Side-chain swaps in a minibinder against a DUF2524 family protein

The site on this target, a DUF2524 family protein from Anaerobacillus, is a mostly helical surface where nonpolar side chains alternate with amides and charges. A binder has to cover the greasy patches without stranding the polar groups between them.

Target sequence: MEERIEKVETRLNKLEKDREYMVQHIQELQIAIEKLRQSPVSNPPDFNQPVHAKIEYLTAANEQMFQQNQRLRQYIEDCINGEKTLEQKGYLRALSGEDS

Starting binder, 94 residues: SSSSKLAKIFIELLDLLEAVTSLLQKFIEAKKNGSSTDEVKEEVKEAKKSVWNLIKKVVDVAKEVDDEDEIKLARYMVELAKQQYQILEVMLNI

Co-folded model of the target and the binder:
Amino acid sequence: MEERIEKVETRLNKLEKDREYMVQHIQELQIAIEKLRQSPVSNPPDFNQPVHAKIEYLTAANEQMFQQNQRLRQYIEDCINGEKTLEQKGYLRALSGEDS
Amino acid sequence: SSSSKLAKIFIELLDLLEAVTSLLQKFIEAKKNGSSTDEVKEEVKEAKKSVWNLIKKVVDVAKEVDDEDEIKLARYMVELAKQQYQILEVMLNI
């Protein structure tokens, strides 16, 4: 009887810890998504914009792509080598520049 | 095993994106020097075909996958490739 209550309390504590982890995970993903939405690559110029604006976009996009590609490559190679788990959180952290 | 397939295709995508970055640097340099971009634009057209073919490869592999996390990864790989396609389009529009 008391043993059943302790098992229920243990499961409730685990569920609450799992919930807290999920909330933090969701917040981290929301931050990463917002950084991507604000990034130069996600905001291309209108085709009617002046040439200099298109060149500025391409220059900023080039810098962003170089950094993103290097981080993504390292993350994916770590996954292939078994050092990290291939998952959405790791991909988004690598893309946004957060430590993965 | 299907995780390994997607990861290997992801490396292929990153190799292609690295090539796109190199083309972009060539394009920007040509514009800064007042040089013609016609040759780079022909390379850009070929890169667009390569990006599109890689997207199809990702989708074909994703059809064999039932795991939700791997489907999400494939979706992000497609979105990354679409961003590269868009950048290539901007270069051609200049």
């Amino acid at each position: 009887m008391e043993e059943r209550i302790e098992k229920v309390e243990t499961r409730l504590n685990k569920l609450e810890k799992d919930r807290e982890y999920m909330v933090q995970h969701i917040q981290e993903l929301q931050i990463a998504i917002e950084k991507l939405r604000q990034s130069p690559v996600s905001n291309p110029p209108d085709f009617n914009q002046p040439v200099h604006a298109k060149i500025e976009y391409l220059t900023a996009a080039n810098e962003q792509m170089f950094q993103q590609n290097q981080r993504l490559r390292q993350y994916i190679e770590d996954c292939i080598n078994g050092e990290k788990t291939l998952e959405q959180k790791g991909y988004l952290r690598a893309l946004s520049g957060e430590d993965s | 095993s299907s995780s390994s397939k997607l990861a290997k295709i992801f490396i292929e995508l990153l190799d292609l994106l690295e090539a796109v970055t190199s083309l972009l640097q060539k394009f920007i340099e040509a514009k800064k020097n007042g040089s013609s971009t016609d040759e780079v634009k022909e390379e850009v057209k070929e890169a667009k075909k390569s990006v599109w073919n890689l997207i199809k490869k990702v989708v074909d592999v994703a059809k064999e996958v039932d795991d939700e996390d791997e489907i999400k990864l494939a979706r992000y790989m497609v979105e990354l490739a679409k961003q590269q396609y868009q950048i290539l389009e901007v270069m051609l529009n200049i």

The binder meets the target mainly through helices 1 and 3. Each mutant is built on the running best and compared with it, and swaps always refer to the binder. All structures, and all verdicts on whether binding improves, weakens or holds, come from computation rather than measurement.

1. A7I and I11N alter helix 1, where A7 touches target I80 and I11 touches target I76. The pair is predicted to be very harmful. No reliable pose emerges. Crowding at position 7 or lost nonpolar surface at 11 could be responsible.

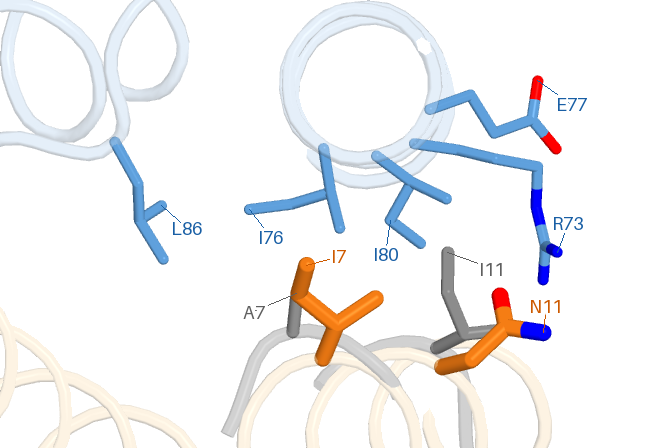
A7I and I11N overlaid on the earlier pose near target R73, I76, E77 and I80, with old side chains gray, new ones orange and target residues blue. Each close-up shows one of several predicted models, with close polar atoms joined by dashes; only those that persist from model to model count as bonds in the text.

2. F27A removes a helix 1 ring that lies against target L58. The mutant comes out behind in the prediction. Its placement is uncertain, but alanine probably leaves a gap in the packing.

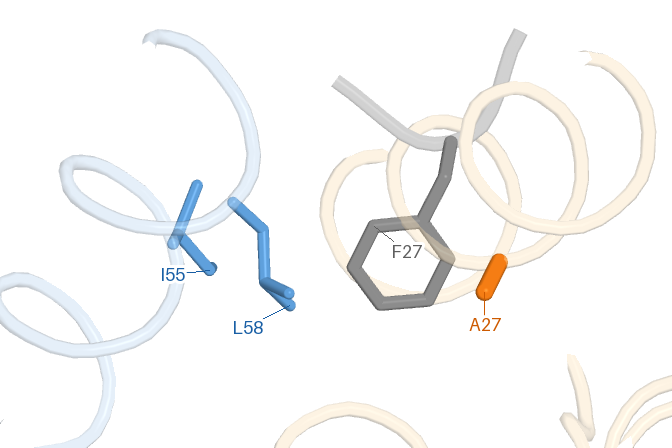
F27A beside target I55 and L58.

3. I28F enlarges a helix 1 residue that rests on target L58 and T59. The swap is predicted to be harmful. The model cannot settle on a binding mode, perhaps because the ring outgrows the space that isoleucine fills.

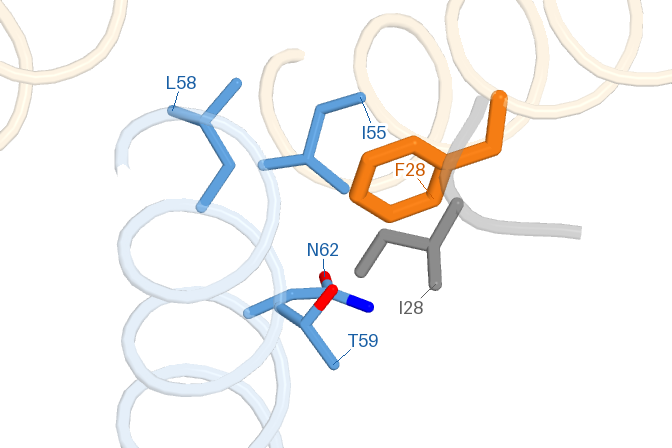
I28F with target I55, L58, T59 and N62.

4. Q86N shortens a helix 3 side chain that touches target P44. The prediction puts it behind, with no dependable pose. Asparagine's shorter reach and weaker preference for helices are possible causes.

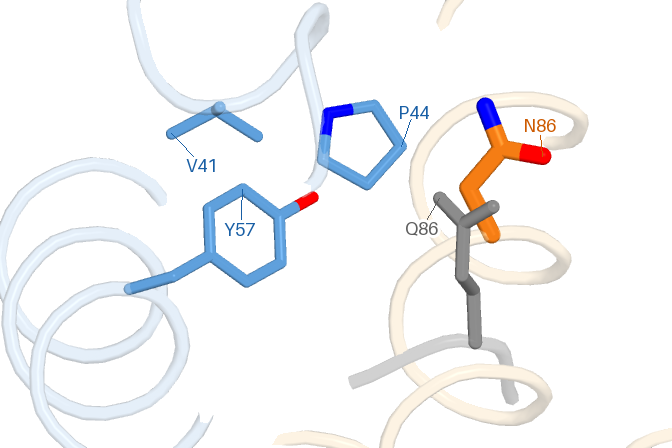
Q86N near target V41, P44 and Y57.

5. Q86K puts a long, positive side chain in place of the same glutamine against target P44. It comes out far ahead in the prediction and becomes the running best. K86 only grazes P44, so its own contacts do not explain the gain. Elsewhere, binder T21 gains a hydrogen bond to target N69 and binder F10 reaches target L72, suggesting that helix 1 seats differently.

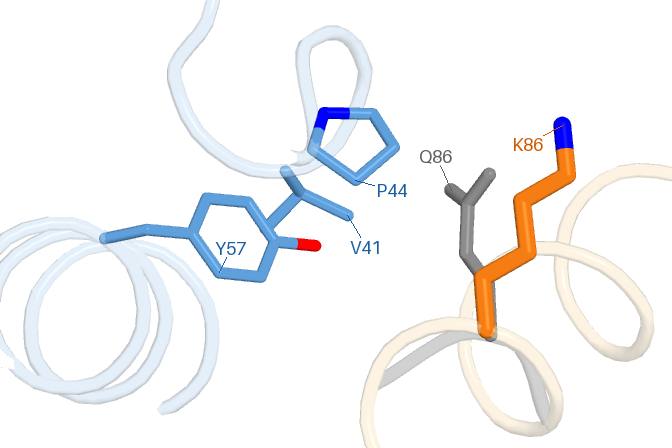
Q86K near target V41, P44 and Y57.

6. Q25L replaces a helix 1 amide that only brushes target N62. A strongly harmful effect is predicted, and the complex has no trustworthy pose. So faint a contact explains little, although this edge of the interface may prefer a polar group.

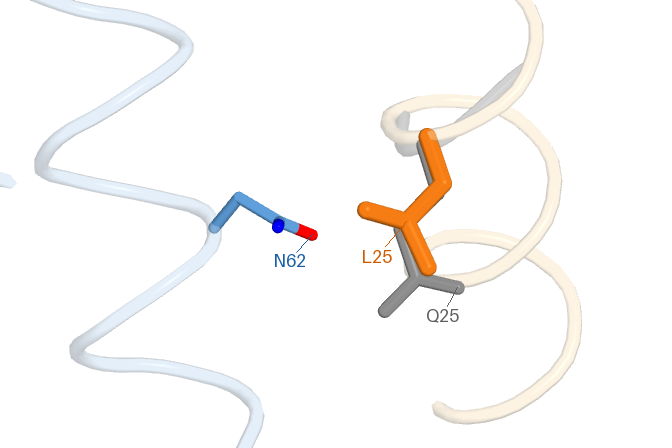
Q25L overlaid on the earlier pose beside target N62.

7. I87A trims a helix 3 residue lying against target V41, Y57 and M65. The swap is predicted to be helpful and is carried forward. A87 keeps only Y57, while binder T21 forms a backbone-mediated hydrogen bond with target N62. Removing branched bulk may let the helices settle more comfortably.

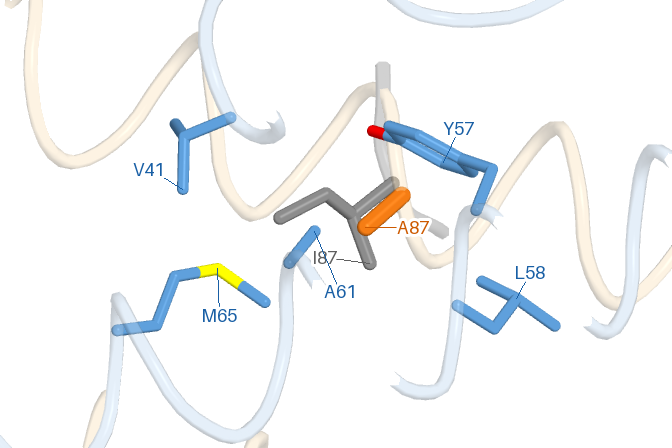
I87A among target V41, Y57, L58, A61 and M65.

8. Q25V and I28T change the helix 1 glutamine that skims target N62 and the isoleucine on target L58 and T59. Together they come out far behind in the prediction. V25 still hardly meets N62, T28 has no lasting target contact, and the T21 bond disappears. Lost packing at 28 is a plausible cause, but both mutants that make position 25 nonpolar also fare badly.

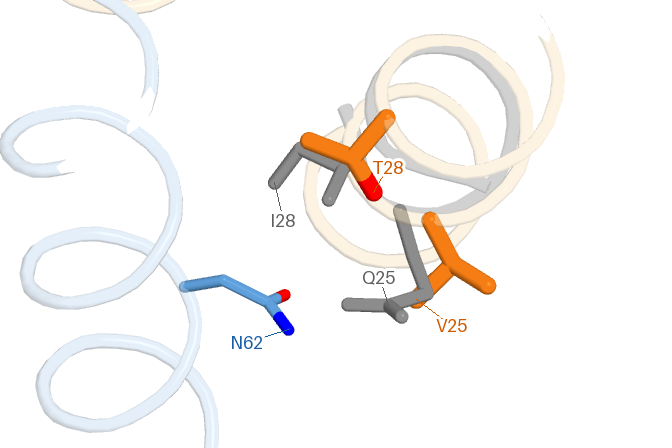
I28T and Q25V near target N62, with the old binder overlaid on the new pose.

9. L80F and A87N lie in helix 3, where L80 only grazes target Q68, N69, L72, Y91 and L95, and A87 touches target Y57. The pair is predicted to be helpful, and both swaps enter the running best. F80 packs against target M65, Q68, N69, L72 and L95, apparently filling a hollow that leucine leaves loose. N87 stays on Y57 and adds a hydrogen bond to it. Neither swap can be credited alone. The gain comes even though binder F27 leaves target L58 and binder E18 loses its salt bridge to target R73.

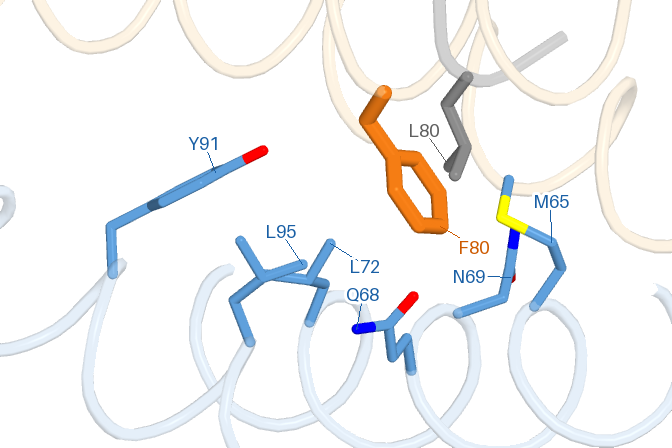
L80F among target M65, Q68, N69, L72, Y91 and L95.

10. L24I moves the branch point of a helix 1 side chain that sits on target N62. The change is predicted to be harmless, and the running best stays. I24 keeps the contact, so similar volume seems sufficient.

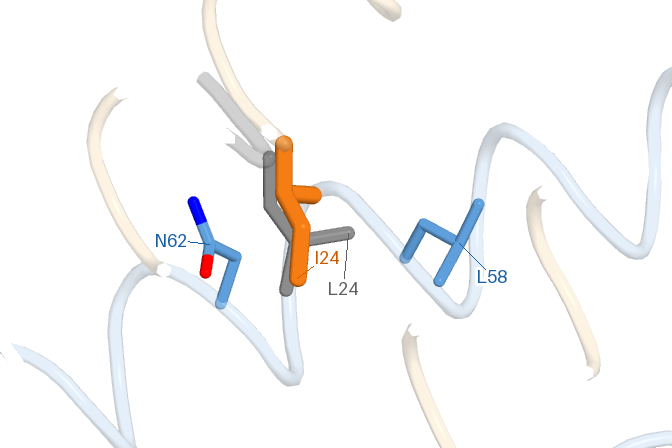
L24I beside target L58 and N62.

11. S4L and I11K affect helix 1, where S4 has no regular partner and I11 lies across target R73, I76 and E77. The mutant comes out level in the prediction and is not kept. L4 reaches target I80, while K11 packs on E77 and I80 but brings its positive charge near R73. Added packing may offset the repulsion.

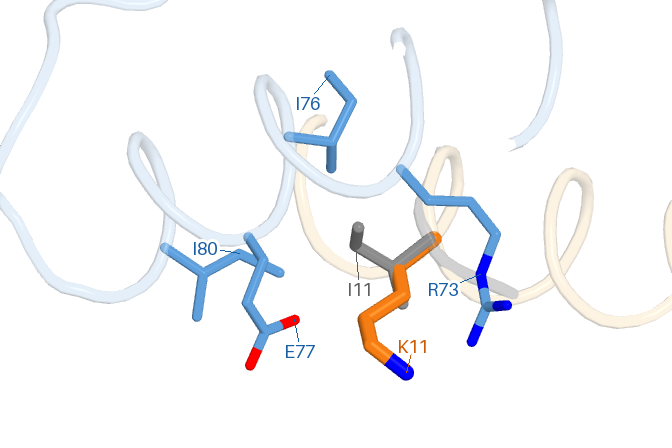
I11K with target R73, I76, E77 and I80, the old binder overlaid on the new pose.

12. L24F places a ring at the helix 1 position resting on target N62. The swap is predicted to be very harmful. F24 spreads over target L58, T59 and N62, but the pose shifts, binder I28 loses L58 and binder T21 loses its bond to N62. Since isoleucine is tolerated, excess bulk is the likely problem.

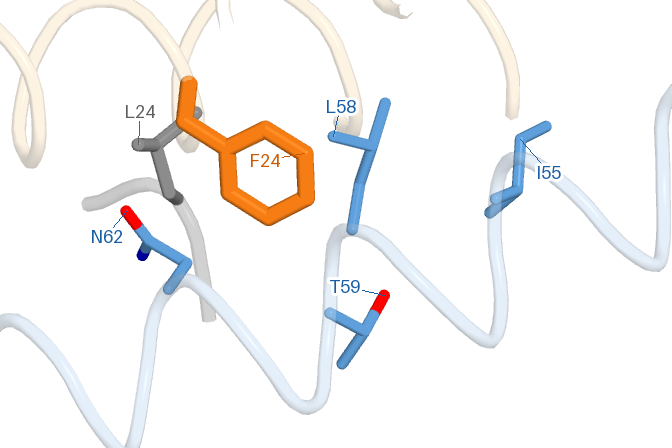
L24F with target I55, L58, T59 and N62.

13. D15N neutralizes the helix 1 aspartate that forms a salt bridge with target R73. In the prediction it falls far behind. N15 still hydrogen-bonds to R73, and binder E18 takes up a salt bridge with that arginine, but these appear not to compensate. Because the two side chains are nearly the same shape, the charge at 15 is probably what matters.

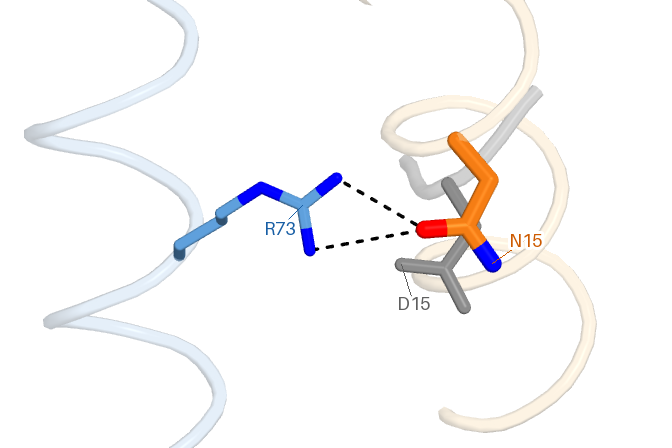
D15N facing target R73.

14. K31T shortens a helix 1 residue that leans on target I55. The swap is predicted to be harmless but brings no gain, so it is left out. T31 also touches I55, which suggests that the contact needs a little nonpolar surface and no charge.

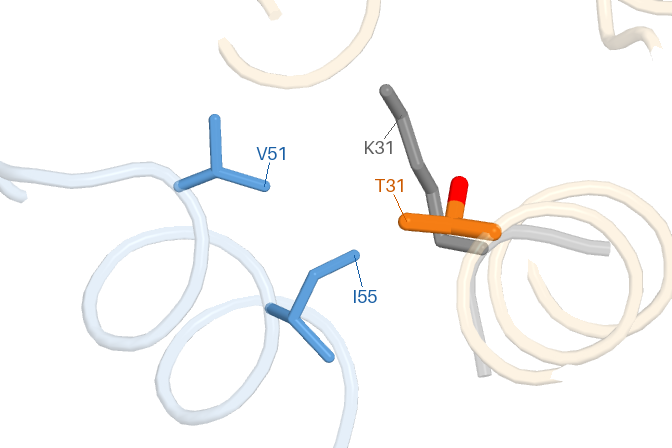
K31T near target V51 and I55, with the old binder overlaid on the new pose.

15. E18D removes one methylene from a helix 1 acid that lightly touches target F66 and N69. The mutant comes out behind in the prediction. D18 gains a hydrogen bond to N69 and a salt bridge to target R73, yet binder I11, Q83 and Q84 lose contacts with target R73, M65 and N62, respectively. The shorter acid may make its bonds at the expense of the wider fit.

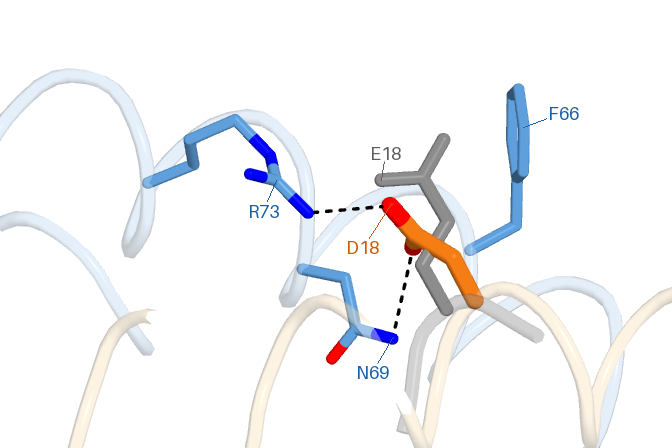
E18D with target F66, N69 and R73.

16. F10L and K72Q replace a helix 1 ring on target I76 and a helix 3 lysine on target Q88. The combination is predicted to be harmful. L10 retains I76, but Q72 scarcely reaches Q88. Binder L73 loses target E87 and Q88, and binder Y76 loses target L92. This end of the interface seems to loosen, though either swap could be the cause.

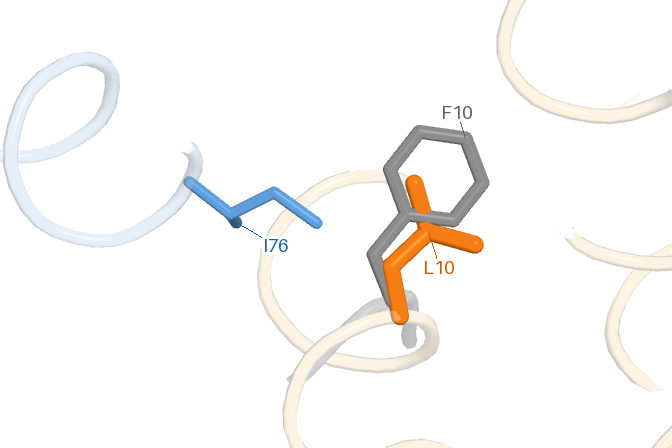
F10L against target I76.

17. I28T and K72Q combine changes to the helix 1 isoleucine on target L58 and T59 and the helix 3 lysine on target Q88. The prediction places this mutant far behind. T28 touches target I55 instead, Q72 keeps Q88, and binder Y76 and Q84 lose hydrogen bonds to target Y91 and N62. Both mutants containing T28 give up its packing on L58 and T59, which points to position 28, although neither isolates it.

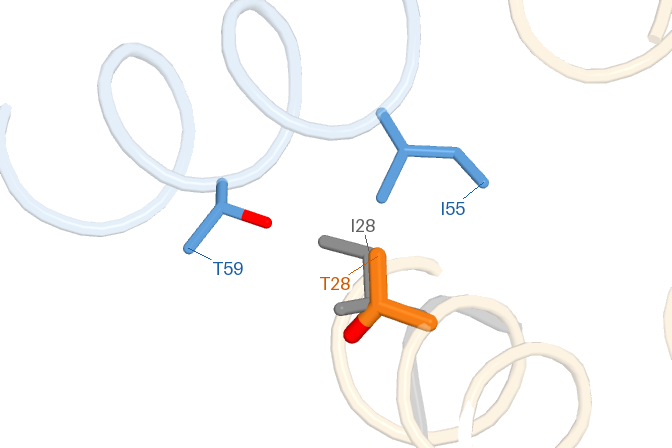
I28T near target I55 and T59, with the old binder overlaid on the new pose.

The best design overall is mutant 9, which differs from the start by L80F, Q86K and I87N. It comes out far ahead of the start in the prediction, with a confidently modelled interface.

Final binder: SSSSKLAKIFIELLDLLEAVTSLLQKFIEAKKNGSSTDEVKEEVKEAKKSVWNLIKKVVDVAKEVDDEDEIKLARYMVEFAKQQYKNLEVMLNI

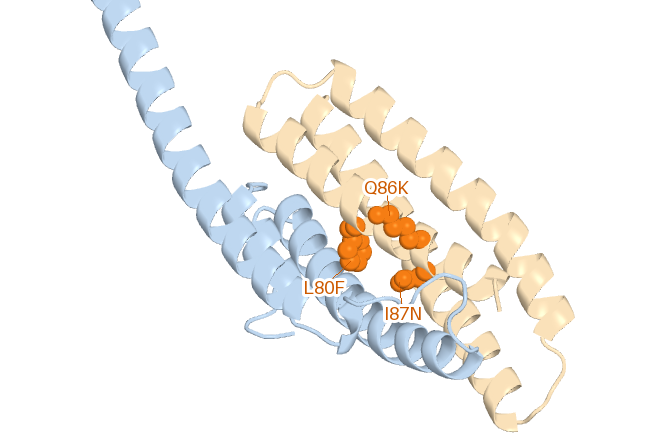
The final complex, with the target pale blue, the binder pale orange and the side chains that differ from the start as orange spheres.

For this target, the predictions favor a helix 1 with an acid at 15 facing target R73 and medium-sized aliphatic residues at 24 and 28, against target N62, L58 and T59. They also favor keeping Q25 and the longer acid at 18, and F27 does better than alanine in the starting design. Position 31 accepts either lysine or threonine against target I55.

On helix 3, the predictions favor lysine at 86, for reasons its contacts do not reveal, and less bulk than isoleucine at 87. The best combination pairs an amide at 87, bonded to target Y57, with a ring at 80 between target M65, L72 and L95. Binder Y76 on target Q88, Y91 and L92, and binder V90, M91 and I94 along the target stretch from V51 to L58, also carry the modelled interface but remain untested.

The predictions argue against rings at 24 or 28, nonpolar residues at 25, asparagine at 15 or 86 and, less certainly, threonine at 28. New contacts at one position are a poor guide when they come with losses across the rest of the interface.